Student: The target is an NADPH-dependent FMN reductase-like domain-containing protein from Eubacteriales, and the binder is a 70-residue minibinder. What is the site like?

Target sequence: MKVVAVLGSANENGSSSSLAREVLRGAKAAGHETIVYRLDKMNVHGCQGCGFCRKNQKDCRIQDDLTAYWKDLHQCGALILSSPNYYSQVAGPMITFMNRHYCLTDEKGICRLHPGIKLVGVFAQGNTDEKAYLAQYNWFLGIFRSKGMVLTDTLICAGEQKLTVDSPLMKKAFATGRAL

Starting binder: SDDWLREIKMNPEQRQAMESYLERMKKALHRTQQALQDPGLSGEDRARKQETAARLTRQIGMAKIRLAAN

Folding the sequences together gives this model.
Amino acid sequence: MKVVAVLGSANENGSSSSLAREVLRGAKAAGHETIVYRLDKMNVHGCQGCGFCRKNQKDCRIQDDLTAYWKDLHQCGALILSSPNYYSQVAGPMITFMNRHYCLTDEKGICRLHPGIKLVGVFAQGNTDEKAYLAQYNWFLGIFRSKGMVLTDTLICAGEQKLTVDSPLMKKAFATGRAL
Amino acid sequence: SDDWLREIKMNPEQRQAMESYLERMKKALHRTQQALQDPGLSGEDRARKQETAARLTRQIGMAKIRLAAN
């Protein structure tokens, strides 16, 4: 199946990006096709509130670097969302990205995506308590769950950690990807 | 569409979430089918509702296949 990852960090070597790549390595080991979107390399506009998508029951009319993403999202079996925690929340680019998914939901609250897309959340935070921001992460992931996605795992790098392939969290990330 | 439906066992919470979403889709389909009974619908409104009903029928079928595999 197709596995789509969206990386919210500008830091290629950051913990959230490293974990997301390890999930993808596991997905590749299971024979899945993987596609990566790096939000820091993309021109992504905010939702303009124009209502075109709702009136026409179509994806957003804005032509930007999400145009290819909508096609992949309609074809994928799994979505991996990774972000650092900035000021108790996912990074600003991830919020802009999240808002654009308004185009997929009709007035009855039913998403036009096929149901059962597997969802993985990957977060990195400075606070050493991995439970400190669960409410914020669950709120963010909840937007995608409301579209018929099934949350399979949430991976949290709490505090500064040296992540290697042998780190318990990196092993969990690989296993998460392999189980997709 | 079927090439993304890798069969994976759902845990009870994941299964319940899919069943809940299936019921929401069935309710939306029922409301759409009821609206299609209105003889006063414009041709444009009727075509749009028919497309919505067809989409919901496909989505319900996919969810049922997933649930039956578990």

Tutor: The site is mostly loops, with some helix and a little strand, and it mixes charged and nonpolar residues. The starting binder has no reliable placement on the target. All structures here are modeled, so read every effect on binding as a prediction rather than a measurement.

Student: With the start as our reference, the design to beat, what do I8L in a binder loop and L56K and A63V in helix 3 do?

Tutor: Ile8, Leu56 and Ala63 have no dependable contacts, and the predicted effect is negative. The variant is not reliably placed either, so contacts cannot explain why.

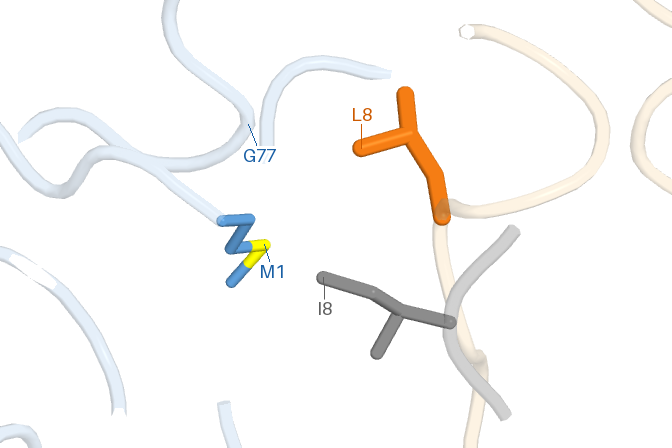
I8L near target Met1 and Gly77, with the old side chain gray, the new one orange and target residues blue. In every panel, a dashed line is a polar contact in that particular model; only those that persist from model to model count as bonds in the text.

Student: What about R24M in helix 2 with T52Q in helix 3?

Tutor: Neither Arg24 nor Thr52 has an assignable partner. The pair has a negative predicted effect. It removes a charge and lengthens a polar side chain, but the placement stays uncertain.

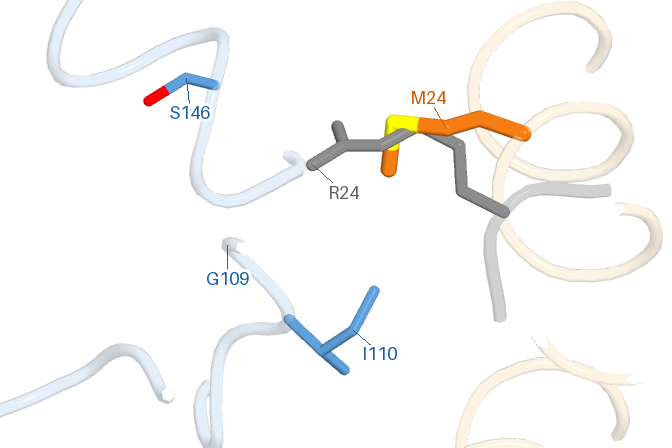
R24M with target Gly109, Ile110 and Ser146.

Student: And R6L in helix 1 with I8V in the loop?

Tutor: What Arg6 and Ile8 touch is unknown, and the predicted effect is neutral. The binder still finds no definite position, and the reference stays.

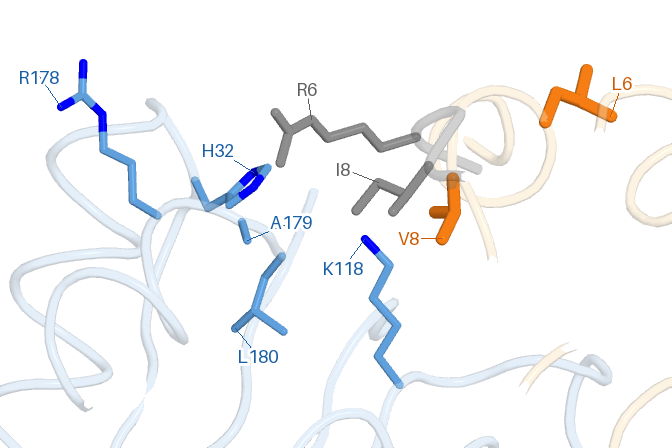
I8V and R6L with target His32, Lys118, Arg178, Ala179 and Leu180.

Student: Suppose W4H in helix 1 comes with R24H and M25L in helix 2.

Tutor: Trp4, Arg24 and Met25 likewise lack clear partners. The prediction is negative, and with three swaps and no settled complex, none can be singled out.

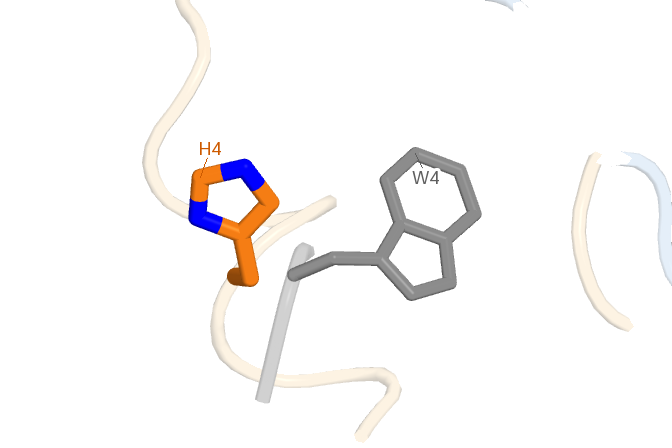
W4H, with no target residue close enough to draw.

Student: How does M62F in helix 3 fare alone?

Tutor: Met62 has no defined contact, and replacing it has a negative predicted effect. A rigid ring takes over from a flexible chain, but no trustworthy interface shows why that matters.

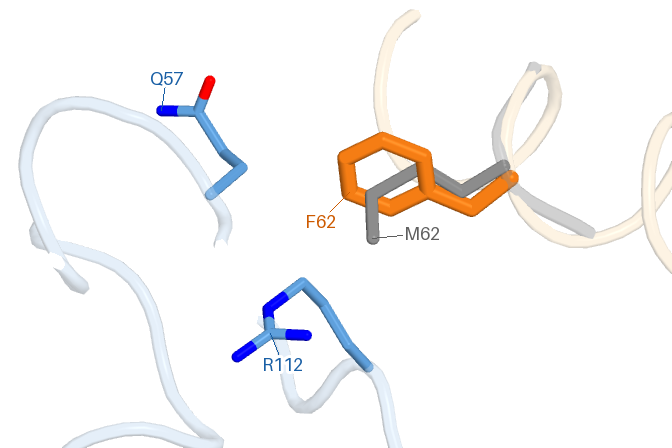
M62F with target Gln57 and Arg112.

Student: What does Y21E in helix 2 do?

Tutor: Tyr21 cannot be located on the target either. Trading its ring for an acid comes out negative in the prediction, again without contacts to explain it.

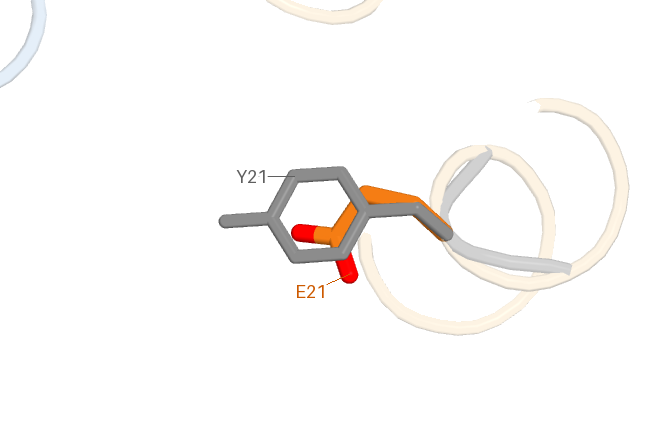
Y21E, with no target residue within drawing distance.

Student: And A17W, in the same helix?

Tutor: Ala17 has no established partner. Here the predicted effect is strongly positive, and this variant becomes the reference. The binder now takes a definite position, with Trp17 against target Pro115, Gly116, Gly148 and Val150. Glycines leave the backbone exposed, while proline and valine offer nonpolar surface, so a broad indole ring probably anchors the binder where a methyl group cannot.

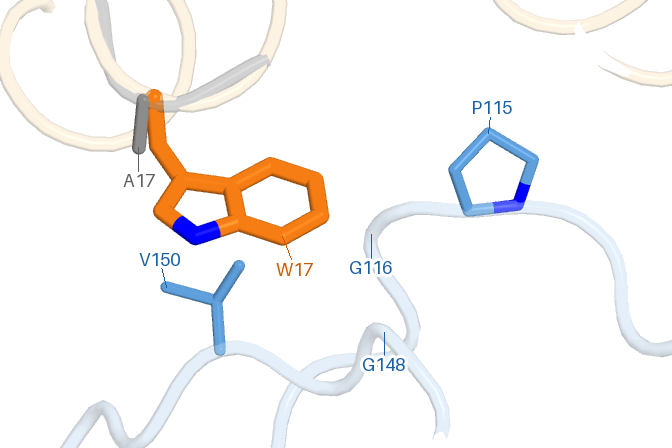
A17W with target Pro115, Gly116, Gly148 and Val150.

Student: With Trp17 carried forward, what happens with W4Q in helix 1 and M18A in helix 2?

Tutor: In the reference, Trp4 rests on target Gln75, Cys76 and His114, and Met18 on target Pro115. The predicted effect is strongly negative. The binder loses its defined placement, plausibly because it gives up nonpolar bulk, though the two swaps cannot be separated.

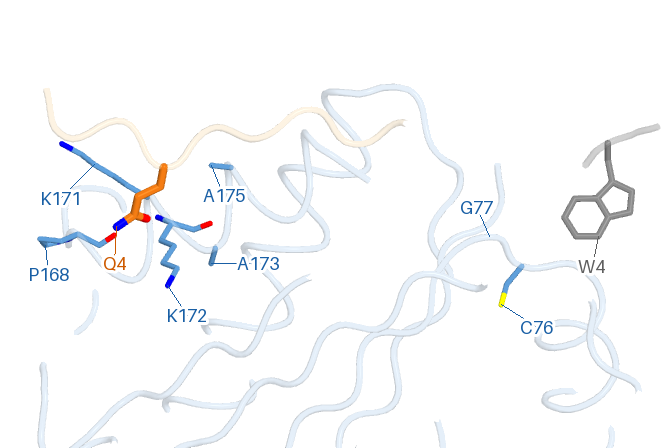
W4Q with target residues including Cys76, Gly77, Pro168 and Lys171.

Student: What of Y21W in helix 2, with T52I and R55L in helix 3?

Tutor: Tyr21 lies against target Pro115, and Thr52 grazes target Lys108 and Ile110. Arg55 forms a salt bridge with target Asp106, hydrogen bonds to Gln57, and lies along Ile110 and the like-charged Arg112. This set has a large negative predicted effect. No reliable complex remains. Leucine cannot replace the polar bonds of Arg55, which is one possible cause.

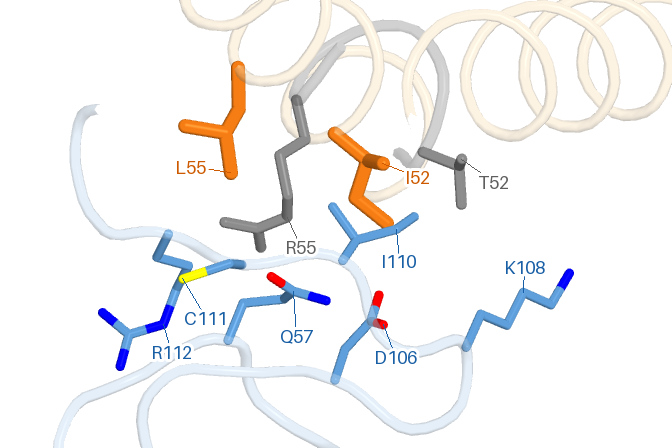
R55L and T52I with target Gln57, Asp106, Lys108, Ile110, Cys111 and Arg112.

Student: How about M10L in the loop with A35E in helix 2?

Tutor: Neither Met10 nor Ala35 touches the target consistently, and the predicted effect is strongly negative. Leu10 just brushes target Val150, while Glu35 pairs with target Lys108 but sits near the target's acidic Glu107. The binder shifts: Trp4 leaves target Gln75 and Cys76 for Met1 and Gly77, Leu5 loses target His114, and Ile8 reaches target Lys118. Repulsion or the shift might outweigh the new salt bridge.

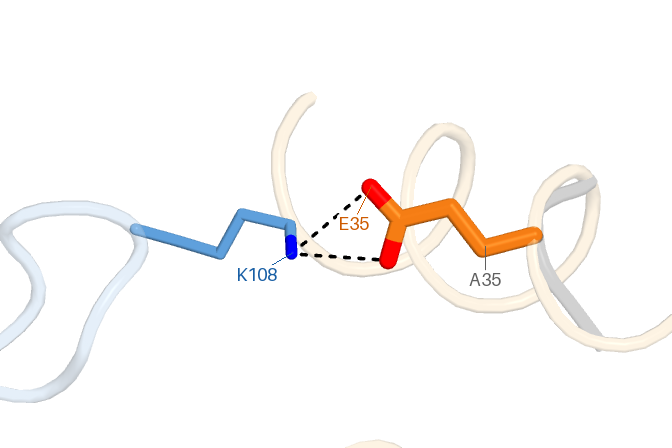
A35E with target Lys108.

Student: What does R66I in helix 3 do by itself?

Tutor: Arg66 hydrogen bonds to the backbone of target Pro115. The swap is predicted to have a negative effect. Ile66 makes nonpolar contact with that proline instead, Trp4 and Leu5 change contacts as in the previous variant, and Ile8 meets target Gly116. In this setting, the new packing may not repay the lost hydrogen bond.

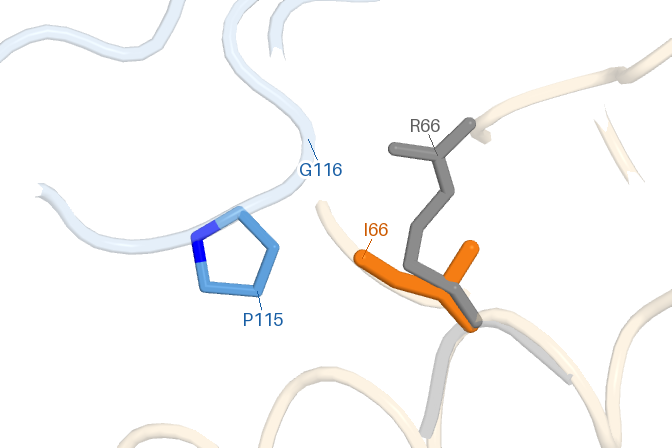
R66I with target Pro115 and Gly116.

Student: Consider L5V in helix 1 with E51K and R66W in helix 3.

Tutor: Leu5 sits against target His114, Glu51 lightly touches target Gln57, and Arg66 has its backbone hydrogen bond. Together the swaps give a strongly negative prediction, and the placement becomes uncertain. Shortened reach, reversed charge or added bulk could each contribute.

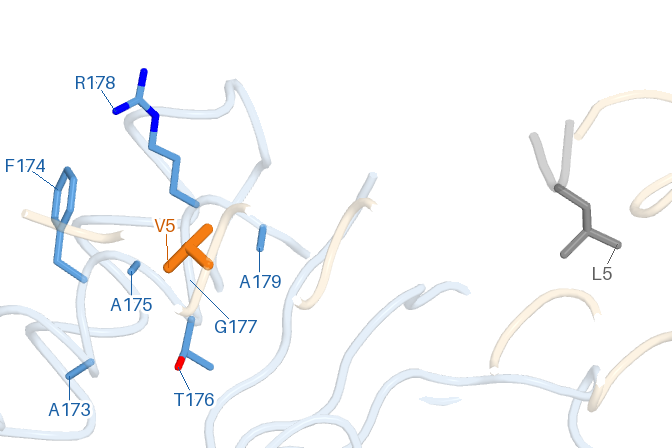
L5V with the target stretch from Ala173 to Ala179.

Student: What about A35E alone?

Tutor: Ala35 has no lasting contact, and the predicted effect is strongly negative. Glu35 forms a salt bridge with target Lys108, but the binder moves. Trp17 loses target Gly116, Trp4 trades target Gln75 for Gly77, and Gln14 reaches target Val150. On this reference, the charge pair may draw the binder away from a better fit elsewhere.

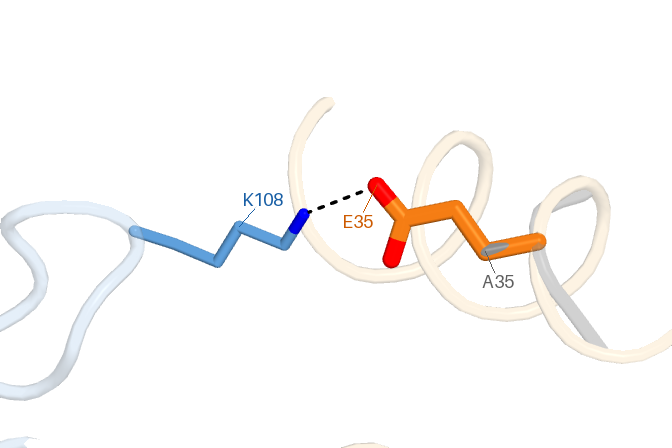
The single swap A35E beside target Lys108.

Student: What do R55L, L56E and A63Y do, all in helix 3?

Tutor: Arg55 has its polar bonds to target Asp106 and Gln57, Leu56 rests on target Ile110, and Ala63 just reaches target Pro115. The prediction is strongly negative, with no dependable placement left. Both variants containing R55L end this way, which hints that the arginine matters, but neither isolates it. An acid facing nonpolar Ile110, or a large ring crowding Pro115, could also be responsible.

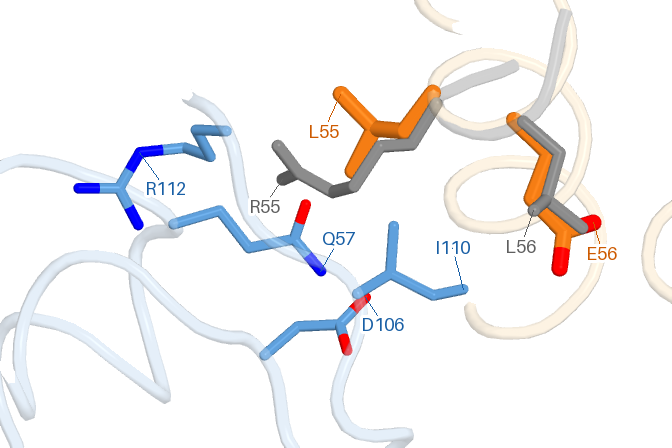
R55L and L56E with target Gln57, Asp106, Ile110 and Arg112.

Student: And if M10L, A35E and R66I come together?

Tutor: Of the old residues, only Arg66 has a steady contact, with the backbone of target Pro115. The predicted effect is positive, so all three swaps join Trp17 in the reference. Leu10 now rests on target Val150 and Ile66 on target Pro115, while Glu35 only skims target Lys108. The binder shifts, with Trp4, Leu5 and Ile8 changing contacts as they do with R66I alone.

The effects do not add up: R66I is unfavorable alone, yet rescues the unfavorable M10L and A35E pair. Perhaps the shifted position pays off only when both branched side chains are seated, though the contacts do not fully explain the reversal.

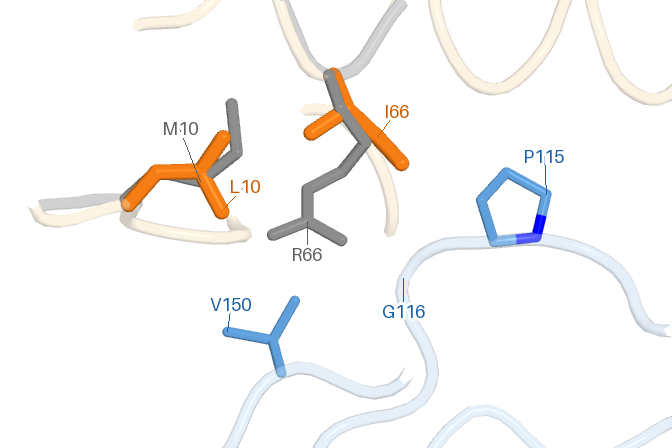
R66I and M10L with target Pro115, Gly116 and Val150.

Student: How does R31Y in helix 2 fare with A63L in helix 3?

Tutor: Arg31 sits near target Lys108, which shares its charge, and Ala63 grazes target Pro115. This pair has a positive predicted effect, and both swaps enter the reference. Tyr31 lies along that lysine, and Leu63 fits against the proline. Tyr21 gains target Ile110 and Gly148 and moves its backbone hydrogen bond from target Leu113 to Cys111, while Trp4 loses target Met1 and Met18 loses target Pro115. Relieved repulsion and fuller nonpolar contact are both plausible reasons, and neither swap can take sole credit.

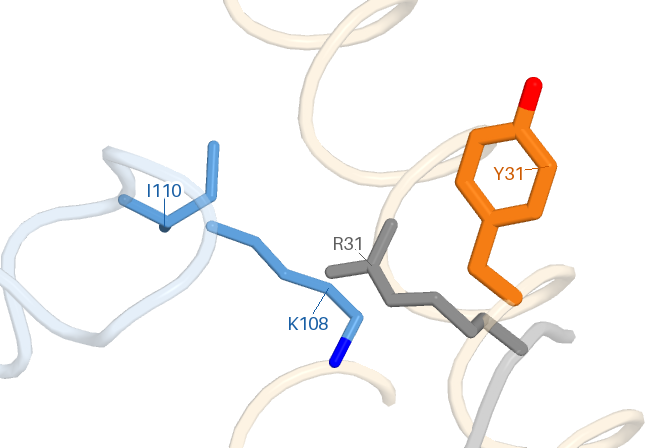
R31Y with target Lys108 and Ile110.

Student: What about Q14W and W17Q, both in helix 2?

Tutor: Gln14 hydrogen bonds to the backbone of target Leu151, and Trp17 now lies on target Ser146 and Gly148. The predicted effect is negative, so the reference stays. Trp14 leans on target Arg145, Gln17 hydrogen bonds to the same residue, and Arg24 gains a hydrogen bond to the backbone of target Gly109. These contacts probably do not compensate for moving the ring and giving up the bond made by Gln14.

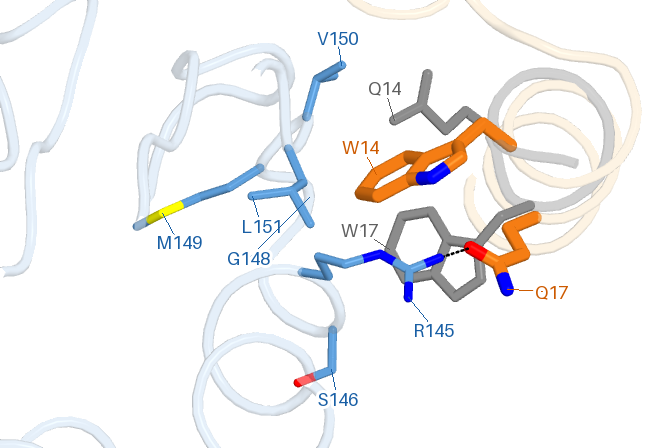
Q14W and W17Q with target Arg145, Ser146, Gly148, Met149, Val150 and Leu151.

Student: Which design ranks highest overall?

Tutor: The one carrying M10L, A17W, R31Y, A35E, A63L and R66I. Relative to the start, the predicted effect is strongly positive, and the modeled interface is well defined.

Final binder: SDDWLREIKLNPEQRQWMESYLERMKKALHYTQQELQDPGLSGEDRARKQETAARLTRQIGMLKIILAAN

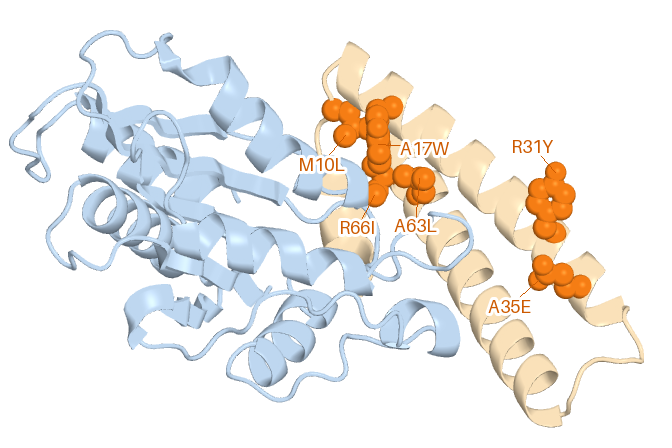
The whole final complex, with the target pale blue, the binder pale orange and the side chains that differ from the start as orange spheres.

Student: So what does this target want from a binder?

Tutor: The predictions favor a broad aromatic ring at binder position 17, near target Gly148, which is the only gain traced to a single swap. Around it they favor nonpolar coverage: Met62, Leu63 and Ile66 on target Pro115, Trp4 on target His114 and Gly116, Leu10 on target Val150, and Tyr21, Met25 and Leu56 on target Ile110.

Polar side chains complete the modeled interface. Gln14, Tyr21 and Gln59 hydrogen bond to the target's backbone, Arg55 pairs with target Asp106, and Lys49 with target Glu107. The uncharged Tyr31 and acidic Glu35 both meet target Lys108.

The predictions disfavor variants that move the tryptophan from position 17 to 14, strip bulk from positions 4 and 18, or put leucine at 55, though all of that evidence comes from combined swaps. They also caution against taking Glu35 or Ile66 alone: each is unfavorable by itself, and they come out ahead only together and with Leu10.